Side-chain and backbone contacts of a minibinder against endoribonuclease L-PSP

The binder covers a surface of bacterial endoribonuclease L-PSP where the edge of a β-strand runs beside an α-helix. The strand offers backbone groups for hydrogen bonding and carries two glutamates, while the helix presents a largely hydrophobic face. The binder is a 72-residue miniprotein.

Target sequence: MIRGDIQKQTKKVLENLIALLNLYSITLKNVVKTTVFLKDMNDFPEFNKIYSEYFKEEFPARSCVEVAQLPKDVAVEIEAIAYFPD

Starting binder sequence: MKEITEEILEEIKEIAEEYAENADELSGEEIVEIEIDGDTVPAIIYADGDTLIIGVYFPKYGLLVIFVWVKS

Predicted starting complex, target first:
């Protein structure tokens, strides 16, 4: 039943992404590409529910989900490419 | 164009994965310099026990490449 609560983990990943972007004075609007890796592919529907709340008006140029070669203790990894204005 | 090559992205990823393998030894925020394609670029590494964040600022391309891991 409790599988590490993918929705909470997804929120944490995305909030941490936002925090790092904010250190550089940019936001999710500057992200042009994401690549997402899930430890368990069965979690994708619940992951995507949360992910879509953060990227609802601006789609990165490309987003894909791969079955991961993650370290054993990692549930979710996001790789992102952000673009500075001008 | 401001697009980074796949070879450079893979090099950045390999370096970031090395930091991720040692993440249990990290706590707090650290700024390091890494060498990518003959350039020395700054990276911010943040860890808090549950997460690891690596942000690589690559000024040559005007890009920030970010990796975020969350432990189960």
């Amino acid at each position: 039943m409790i599988r590490g609560d993918i929705q909470k983990q997804t929120k944490k990943v995305l909030e941490n992404l936002i925090a790092l972007l904010n250190l550089y004075s940019i936001t999710l609007k500057n992200v042009v590409k994401t690549t997402v890796f899930l430890k368990d592919m069965n979690d994708f529907p619940e992951f995507n529910k949360i992910y879509s709340e953060y990227f609802k008006e601006e789609f990165p140029a490309r987003s894909c989900v791969e079955v991961a070669q993650l370290p054993k203790d990692v549930a979710v990894e996001i790789e992102a490419i952000a673009y500075f204005p001008d | 164009m401001k697009e980074i090559t796949e070879e450079i992205l893979e090099e950045i990823k390999e370096i970031a994965e090395e930091y991720a393998e040692n993440a249990d030894e990290l706590s707090g925020e650290e700024i390091v310099e890494i060498e990518i394609d003959g350039d020395t670029v700054p990276a911010i590494i943040y860890a808090d026990g549950d997460t690891l964040i690596i942000g690589v600022y690559f000024p040559k391309y005007g890009l920030l490449v970010i990796f975020v891991w969350v432990k189960s």

In the starting design, the binder's fourth strand pairs with the target's strand through backbone hydrogen bonds. Binder Leu64, Ile66, Val68 and Val70 rest against the target helix, joined by Ile44, Thr51, Ile53 and Tyr57 from the binder's second and third strands. All structures and binding effects described here are computed predictions, with no measurement behind them. Each variant is made from the running best and compared with it, and its edits are carried forward only if it improves on that design.

1. The first variant is G62F/I66K, and the predicted verdict is a large loss. Binder Gly62 originally makes a backbone hydrogen bond with target Phe84, and Ile66 nestles among target Leu17, Leu20, Leu21 and Ala80. The variant cannot be placed reliably on the target. Burying a charged lysine among leucines is a plausible cause, although the bulk added at position 62 may contribute.

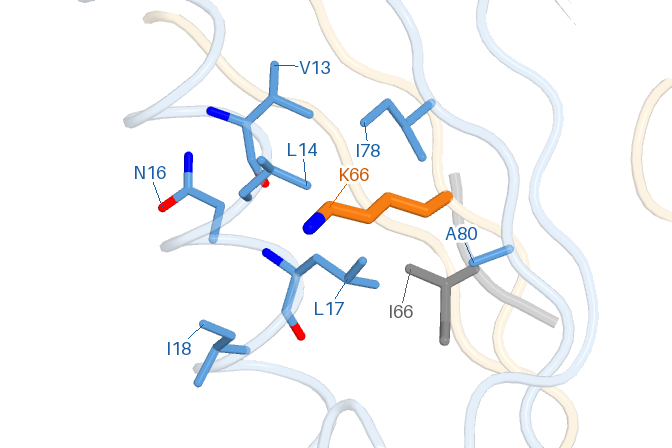
I66K laid onto the earlier pose near target Val13, Leu17 and Ala80, with the old side chain in gray, the new one in orange and target residues in blue. The close-ups each come from a single predicted structure, whose polar contacts are dashed; a bond that most other predictions lack is treated as absent in the text.

2. Assuming the binder acquires D50Y/W69V, the complex is predicted to be far less stable. Binder Asp50 forms a salt bridge with target Lys12, while Trp69 lies against target Val74 and hydrogen-bonds to Glu77. Tyrosine lacks the charge, and valine has neither the reach nor the side-chain donor of tryptophan. Either change could matter, and no dependable structure emerges to distinguish them.

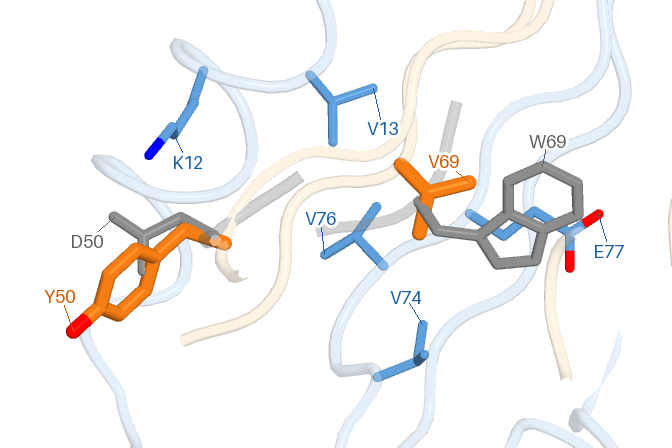
D50Y/W69V laid onto the earlier pose, with target Lys12, Val74 and Glu77.

3. G55Y/K71R in the binder is expected to lower affinity for the target. Binder Gly55 only grazes target Leu20 and Tyr24, and Lys71 is similarly marginal near target Asp73. Neither replacement keeps a steady contact, and the binder sits differently on the target. A tyrosine may not fit where glycine faces the helix, but the paired edits leave this an inference.

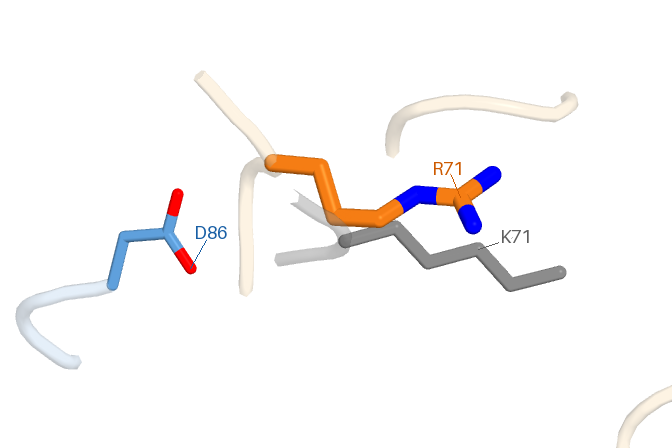
K71R with the old binder laid onto the new pose, showing target Asp86.

4. The model suggests that E29I/L63I leaves affinity about where it was. Binder Ile29 settles against target Leu23, which the glutamate hardly reaches, and Ile63 retains the leucine's contact with target Tyr83. Elsewhere, binder Thr51 loses its hydrogen bond to target Asn16. These changes may offset one another or simply matter little, and the edits are not kept.

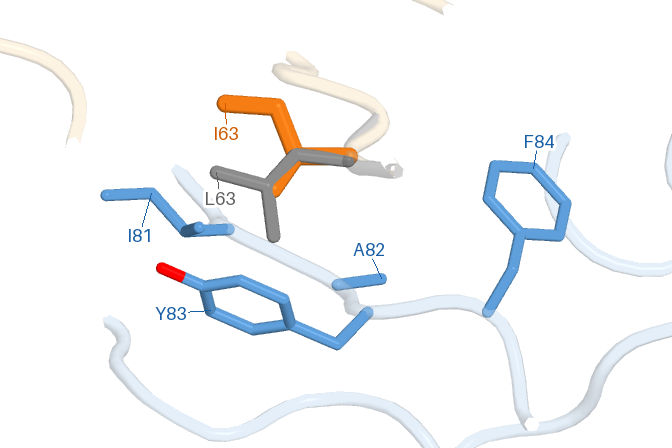
L63I beside target Ile81, Ala82, Tyr83 and Phe84.

5. Introduced into the binder, E29Y/K71R gives a computed affinity that is essentially conserved. Binder Tyr29 now meets target Leu23, and Arg71 rests on target Asp73, but the hydrogen bonds from binder Thr51 to target Asn16 and from binder Trp69 to target Glu77 disappear. Since K71R is tolerated here, G55Y becomes the likelier source of the loss in variant 3.

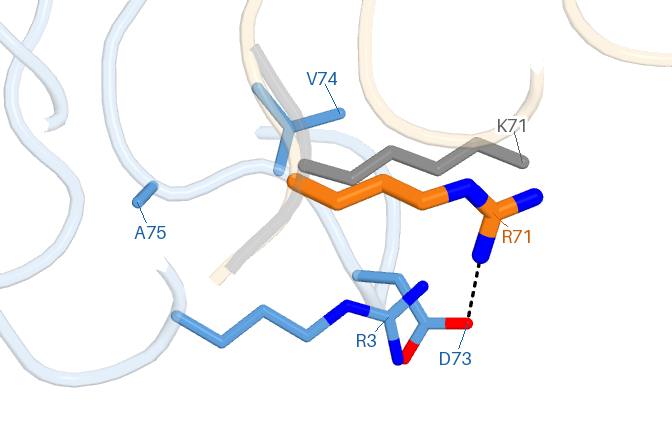
K71R beside target Asp73, Val74 and Ala75.

6. For I53R/V65A, the predicted verdict is a large loss. Binder Ile53 normally lies against Asn16 and Leu20 of the target helix, whereas Val65 makes only glancing contact with target Ala80. The variant yields no trustworthy binding arrangement. A long, charged arginine probably suits the helix face poorly, though alanine, a weaker strand former than valine, could also unsettle the binder's fourth strand.

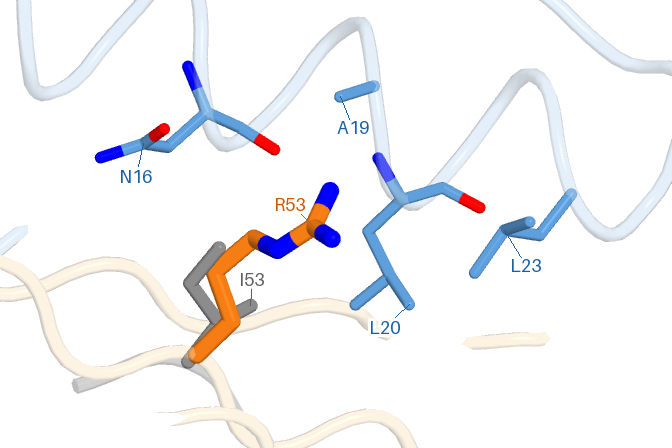
I53R laid onto the earlier pose, with target Asn16, Ala19, Leu20 and Leu23.

7. Should the binder acquire E29Q/F67P, the modelled complex becomes much less stable. Binder Gln29 touches target Leu23, and Pro67 contacts target Glu77 and Ile78 as well as Glu79, the phenylalanine's partner. The binder shifts, however, gaining contacts on the helix while losing others, including the salt bridge from its Lys13 to target Glu79. Proline restricts the backbone and lacks an amide hydrogen, so it may distort the pairing strand.

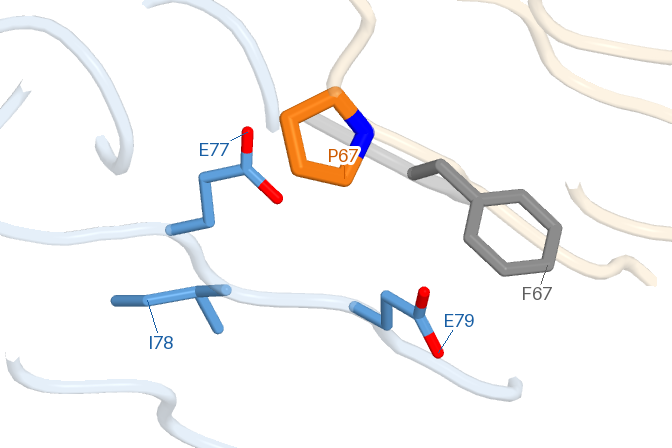
F67P beside target Glu77, Ile78 and Glu79.

8. I53T/L63M is expected to leave affinity for the target roughly intact. Binder Thr53 keeps the contact with target Leu20 and hydrogen-bonds to Asn16, while Met63 reaches target Ile81 in addition to Tyr83. Among the contacts lost is the salt bridge between binder Asp50 and target Lys12, which therefore seems dispensable in this setting. Position 53 appears to accept a compact polar residue shaped somewhat like isoleucine.

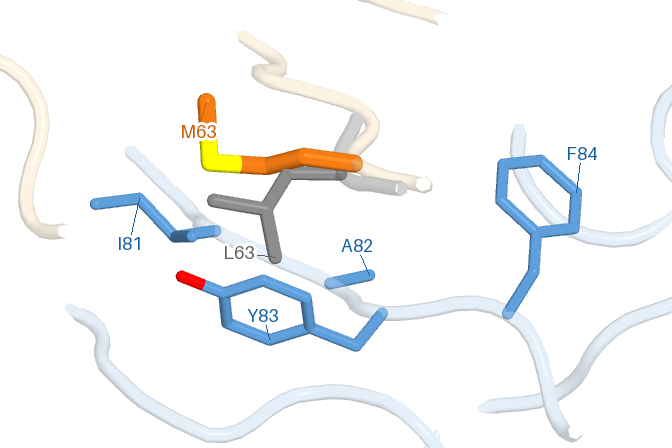
L63M beside target Ile81 and Tyr83.

9. The model suggests that T51F/L63W leaves affinity far lower than before. In the running best, binder Thr51 fits against target Lys12 and Asn16, and Leu63 against target Tyr83. With two large aromatic rings substituted, the binder's placement becomes uncertain. Crowding at either site is a better guess than the loss of the threonine's hydrogen bond, which variants 4 and 5 give up without evident cost.

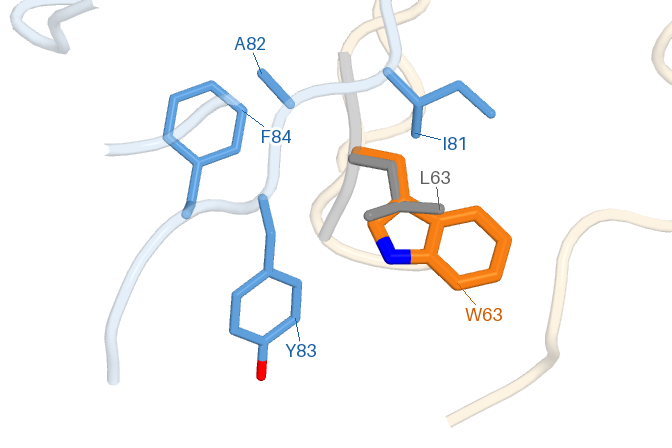
L63W with target Ile81, Tyr83 and Phe84.

10. Introduced alone, L64P gives a predicted affinity that is severely compromised. Binder Leu64 contacts target Tyr24 and Phe84, and its backbone hydrogen-bonds with target Ala82. Proline removes both the leucine side chain and the backbone donor, and no credible complex results. Together with variant 7, this suggests that the fourth strand needs a regular backbone. The starting design remains the running best.

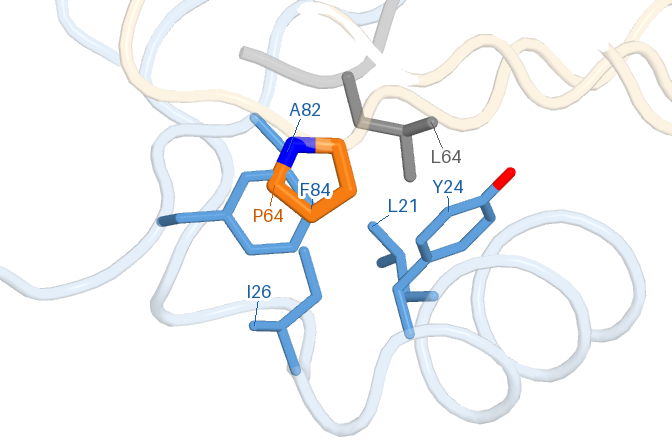
L64P laid onto the earlier pose, with target Tyr24, Ala82 and Phe84.

11. For I44F, the predicted verdict is a gain. Binder Ile44 contacts target Leu20 and Tyr24, whereas Phe44 lies across target Leu20 and Leu23. The broader ring presumably covers this hydrophobic part of the helix more effectively, and the gain comes even though binder Thr51 loses its hydrogen bond to target Asn16. As the only edit, I44F takes the credit, and it enters the running best.

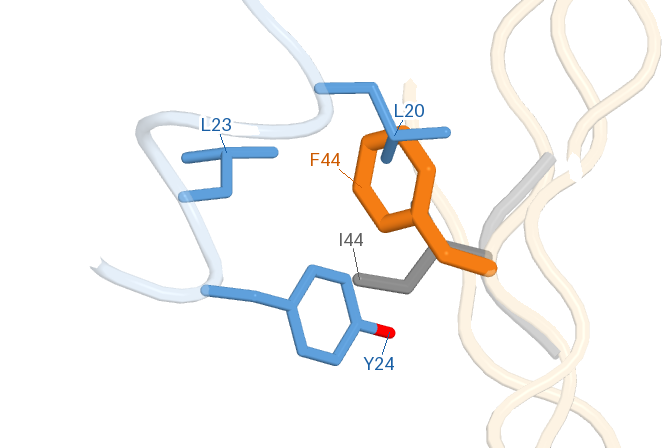
I44F beside target Leu20, Leu23 and Tyr24.

12. Assuming the binder acquires I66T, the complex is predicted to be less stable. Binder Thr66 still touches target Leu17 and Leu20 and keeps the backbone pairing with Ala80, but trades packing on that alanine for an extra hydrogen bond to its backbone. Binder Thr51 also loses contact with target Asn16. The added bond apparently cannot compensate for a smaller, more polar side chain among leucines.

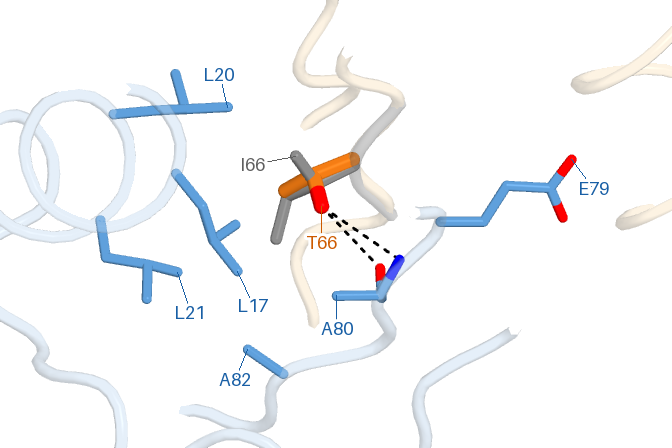
I66T among target Leu17, Leu20, Leu21 and Ala80.

13. M1R/L63A in the binder is expected to raise affinity for the target. Binder Met1 has no lasting contact, but Arg1 lies against target Tyr83 and hydrogen-bonds to the backbone of Phe84. Binder Ala63 still touches target Tyr83, the backbone of binder Ile4 gains a hydrogen bond to that tyrosine, and binder Ile66 reaches target Leu21. The smaller alanine may make room for the binder's N-terminus, although neither edit is isolated. Both are carried forward.

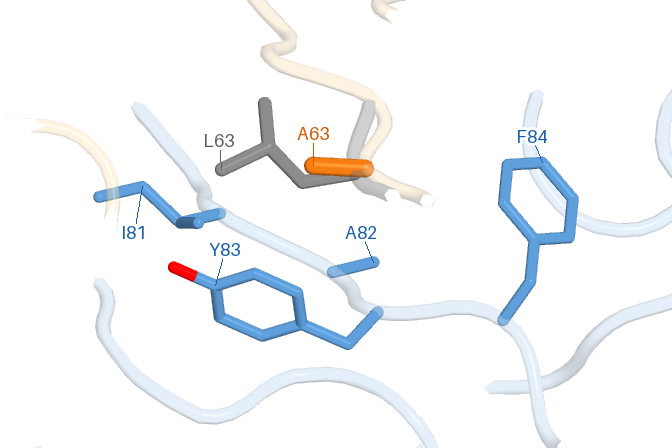
L63A beside target Ile81, Tyr83 and Phe84.

14. The model suggests that V65Y/V70R leaves affinity lower than before. Binder Tyr65 gains packing and a hydrogen bond with target Glu79. At binder position 70, however, arginine loses the valine's contact with target Val13 and its backbone bonds with Ala75 and Val76, and brings a positive charge close to target Lys12. Repulsion and loosened strand pairing probably outweigh whatever the tyrosine adds.

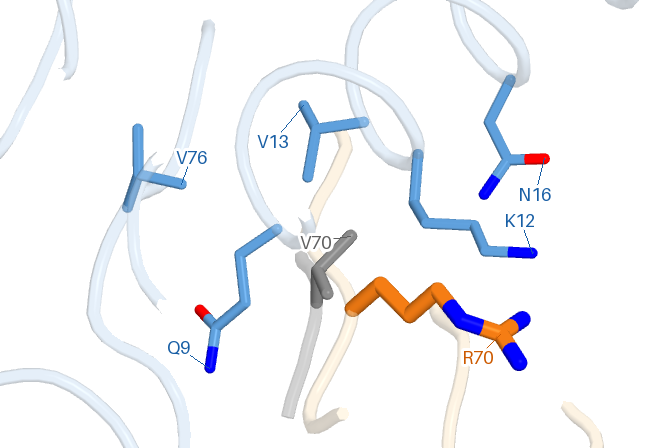
V70R near target Gln9, Lys12, Val13 and Val76.

15. Introduced into the binder, Y57R/V70A gives a reduced computed affinity. Binder Arg57 retains the tyrosine's contacts with target Tyr24 and Phe84. Binder Ala70 touches only target Lys12, losing Val13 and the backbone bonds with Ala75 and Val76, while binder Lys13 moves its salt bridge from target Glu79 to Glu77. Both a larger and a smaller residue at position 70 thus accompany lost pairing, suggesting that valine's fit holds this end of the strand.

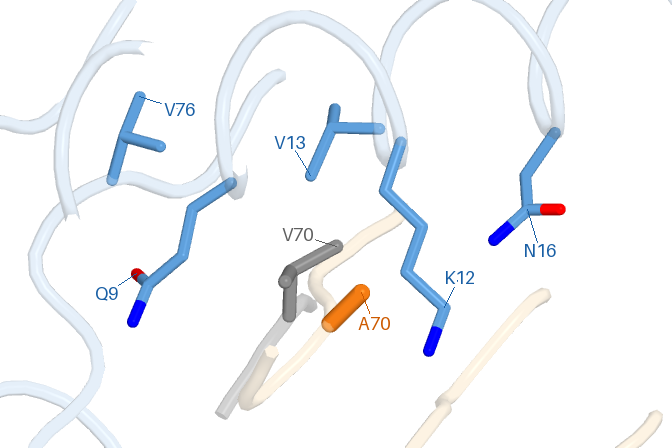
V70A near target Gln9, Lys12, Val13 and Val76.

16. For G62D/V65K, the predicted verdict is a gain. Binder Asp62 keeps the glycine's backbone bond with target Phe84 and now also packs against that residue. Binder Lys65 replaces a scarcely engaged valine and forms a salt bridge with target Glu79, while binder Lys13 now bridges to both target glutamates, Glu77 and Glu79. Charge complementarity is a reasonable explanation, though the two edits cannot be separated. Both join the running best.

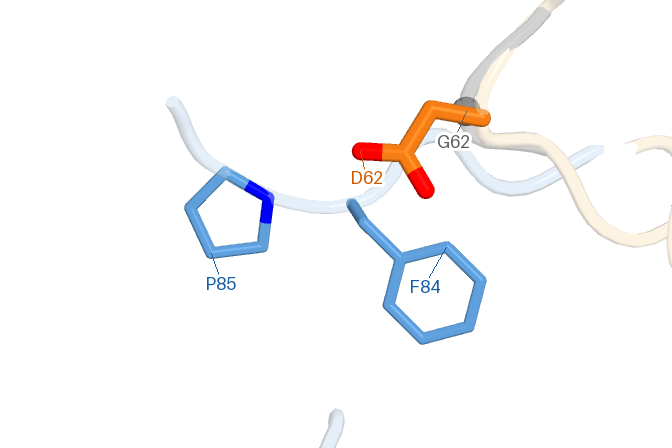
G62D beside target Phe84 and Pro85.

17. If the binder acquires A20V/I66T, the modelled complex is less stable. Binder Val20 touches target Pro71, as the alanine does. Binder Thr66 again adds a hydrogen bond to the backbone of target Ala80, but it fails to reach Leu21, and binder Thr51 again leaves target Asn16. Because I66T alone is unfavorable in variant 12, it is the likelier cause here.

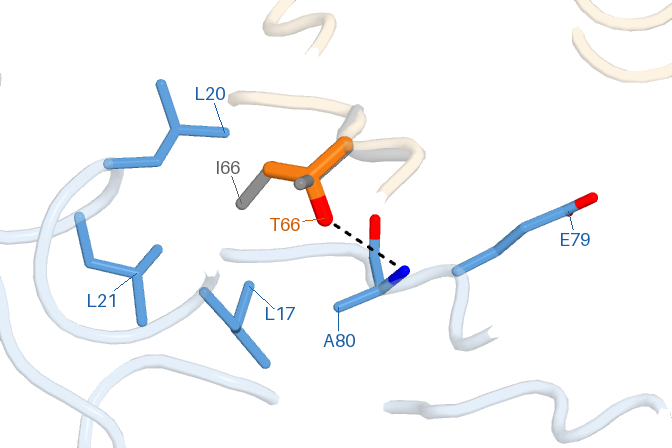
I66T among target Leu17, Leu20, Leu21 and Ala80.

18. V70P/K71Y in the binder is expected to lower affinity for the target. Binder Pro70 keeps the valine's contacts with target Gln9, Lys12 and Val13 and adds packing on Val74 and Val76, but forfeits the backbone bonds with Ala75 and Val76. Binder Tyr71 exchanges the lysine's contact with target Asp73 for Lys72 and Val74. The wider packing seems not to replace strand pairing, although the tyrosine may share responsibility. Neither edit is kept.

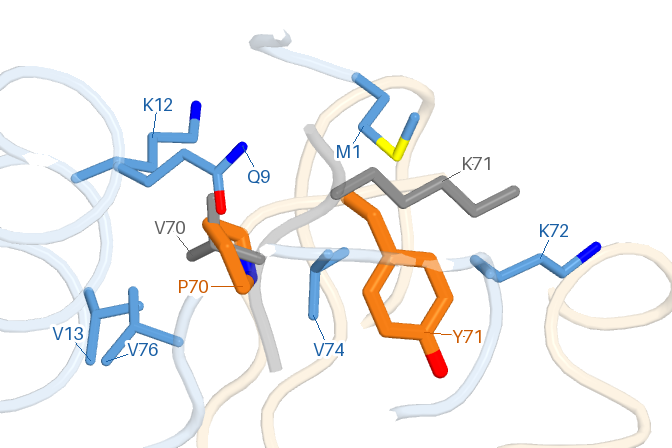
V70P/K71Y with target Gln9, Lys12, Val13, Lys72, Val74 and Val76.

The best design overall is variant 16, which carries M1R/I44F/G62D/L63A/V65K and is predicted to bind far better than the starting design, with an interface that is modelled with confidence.

Final binder sequence: RKEITEEILEEIKEIAEEYAENADELSGEEIVEIEIDGDTVPAFIYADGDTLIIGVYFPKYDALKIFVWVKS

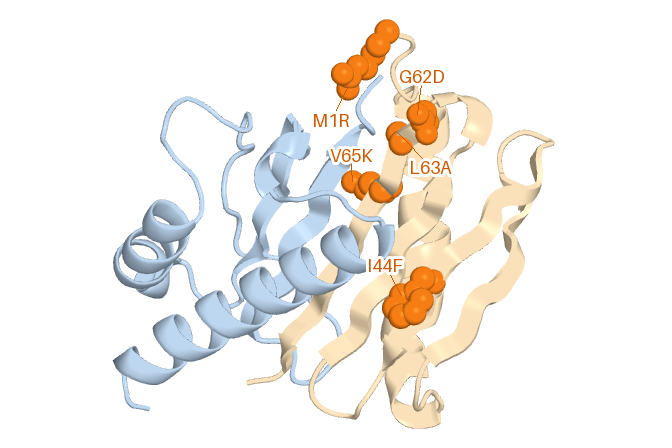
The whole final complex, with the target in pale blue, the binder in pale orange and the side chains changed by M1R/I44F/G62D/L63A/V65K as orange spheres.

The predictions favor, above all, a binder strand that pairs continuously with the target, through the backbones of binder positions 62, 64, 66, 68 and 70. On its helix-facing side they favor aliphatic residues, with the clearest evidence for Ile66 and repeated support for Val70, alongside Leu64 and the unedited Val68. Further coverage of the helix comes from an aromatic ring at binder position 44 and compact side chains at 51 and 53. Near target Glu77 and Glu79, the favored design offers positive charge from Lys13 and Lys65, together with Trp69. Around target Tyr83 and Phe84 it places Arg1, Asp62 and a small Ala63, each of which, like Lys65, is supported only as part of a pair of edits.

The predictions disfavor proline in the pairing strand, polar or charged residues at binder position 66, and arginine at position 70 beside target Lys12. With less certainty, they also disfavor bulky replacements at binder positions 51, 53 and 55. An added hydrogen bond or contact is not expected to help when it comes at the cost of strand pairing or of the hydrophobic fit against the target helix.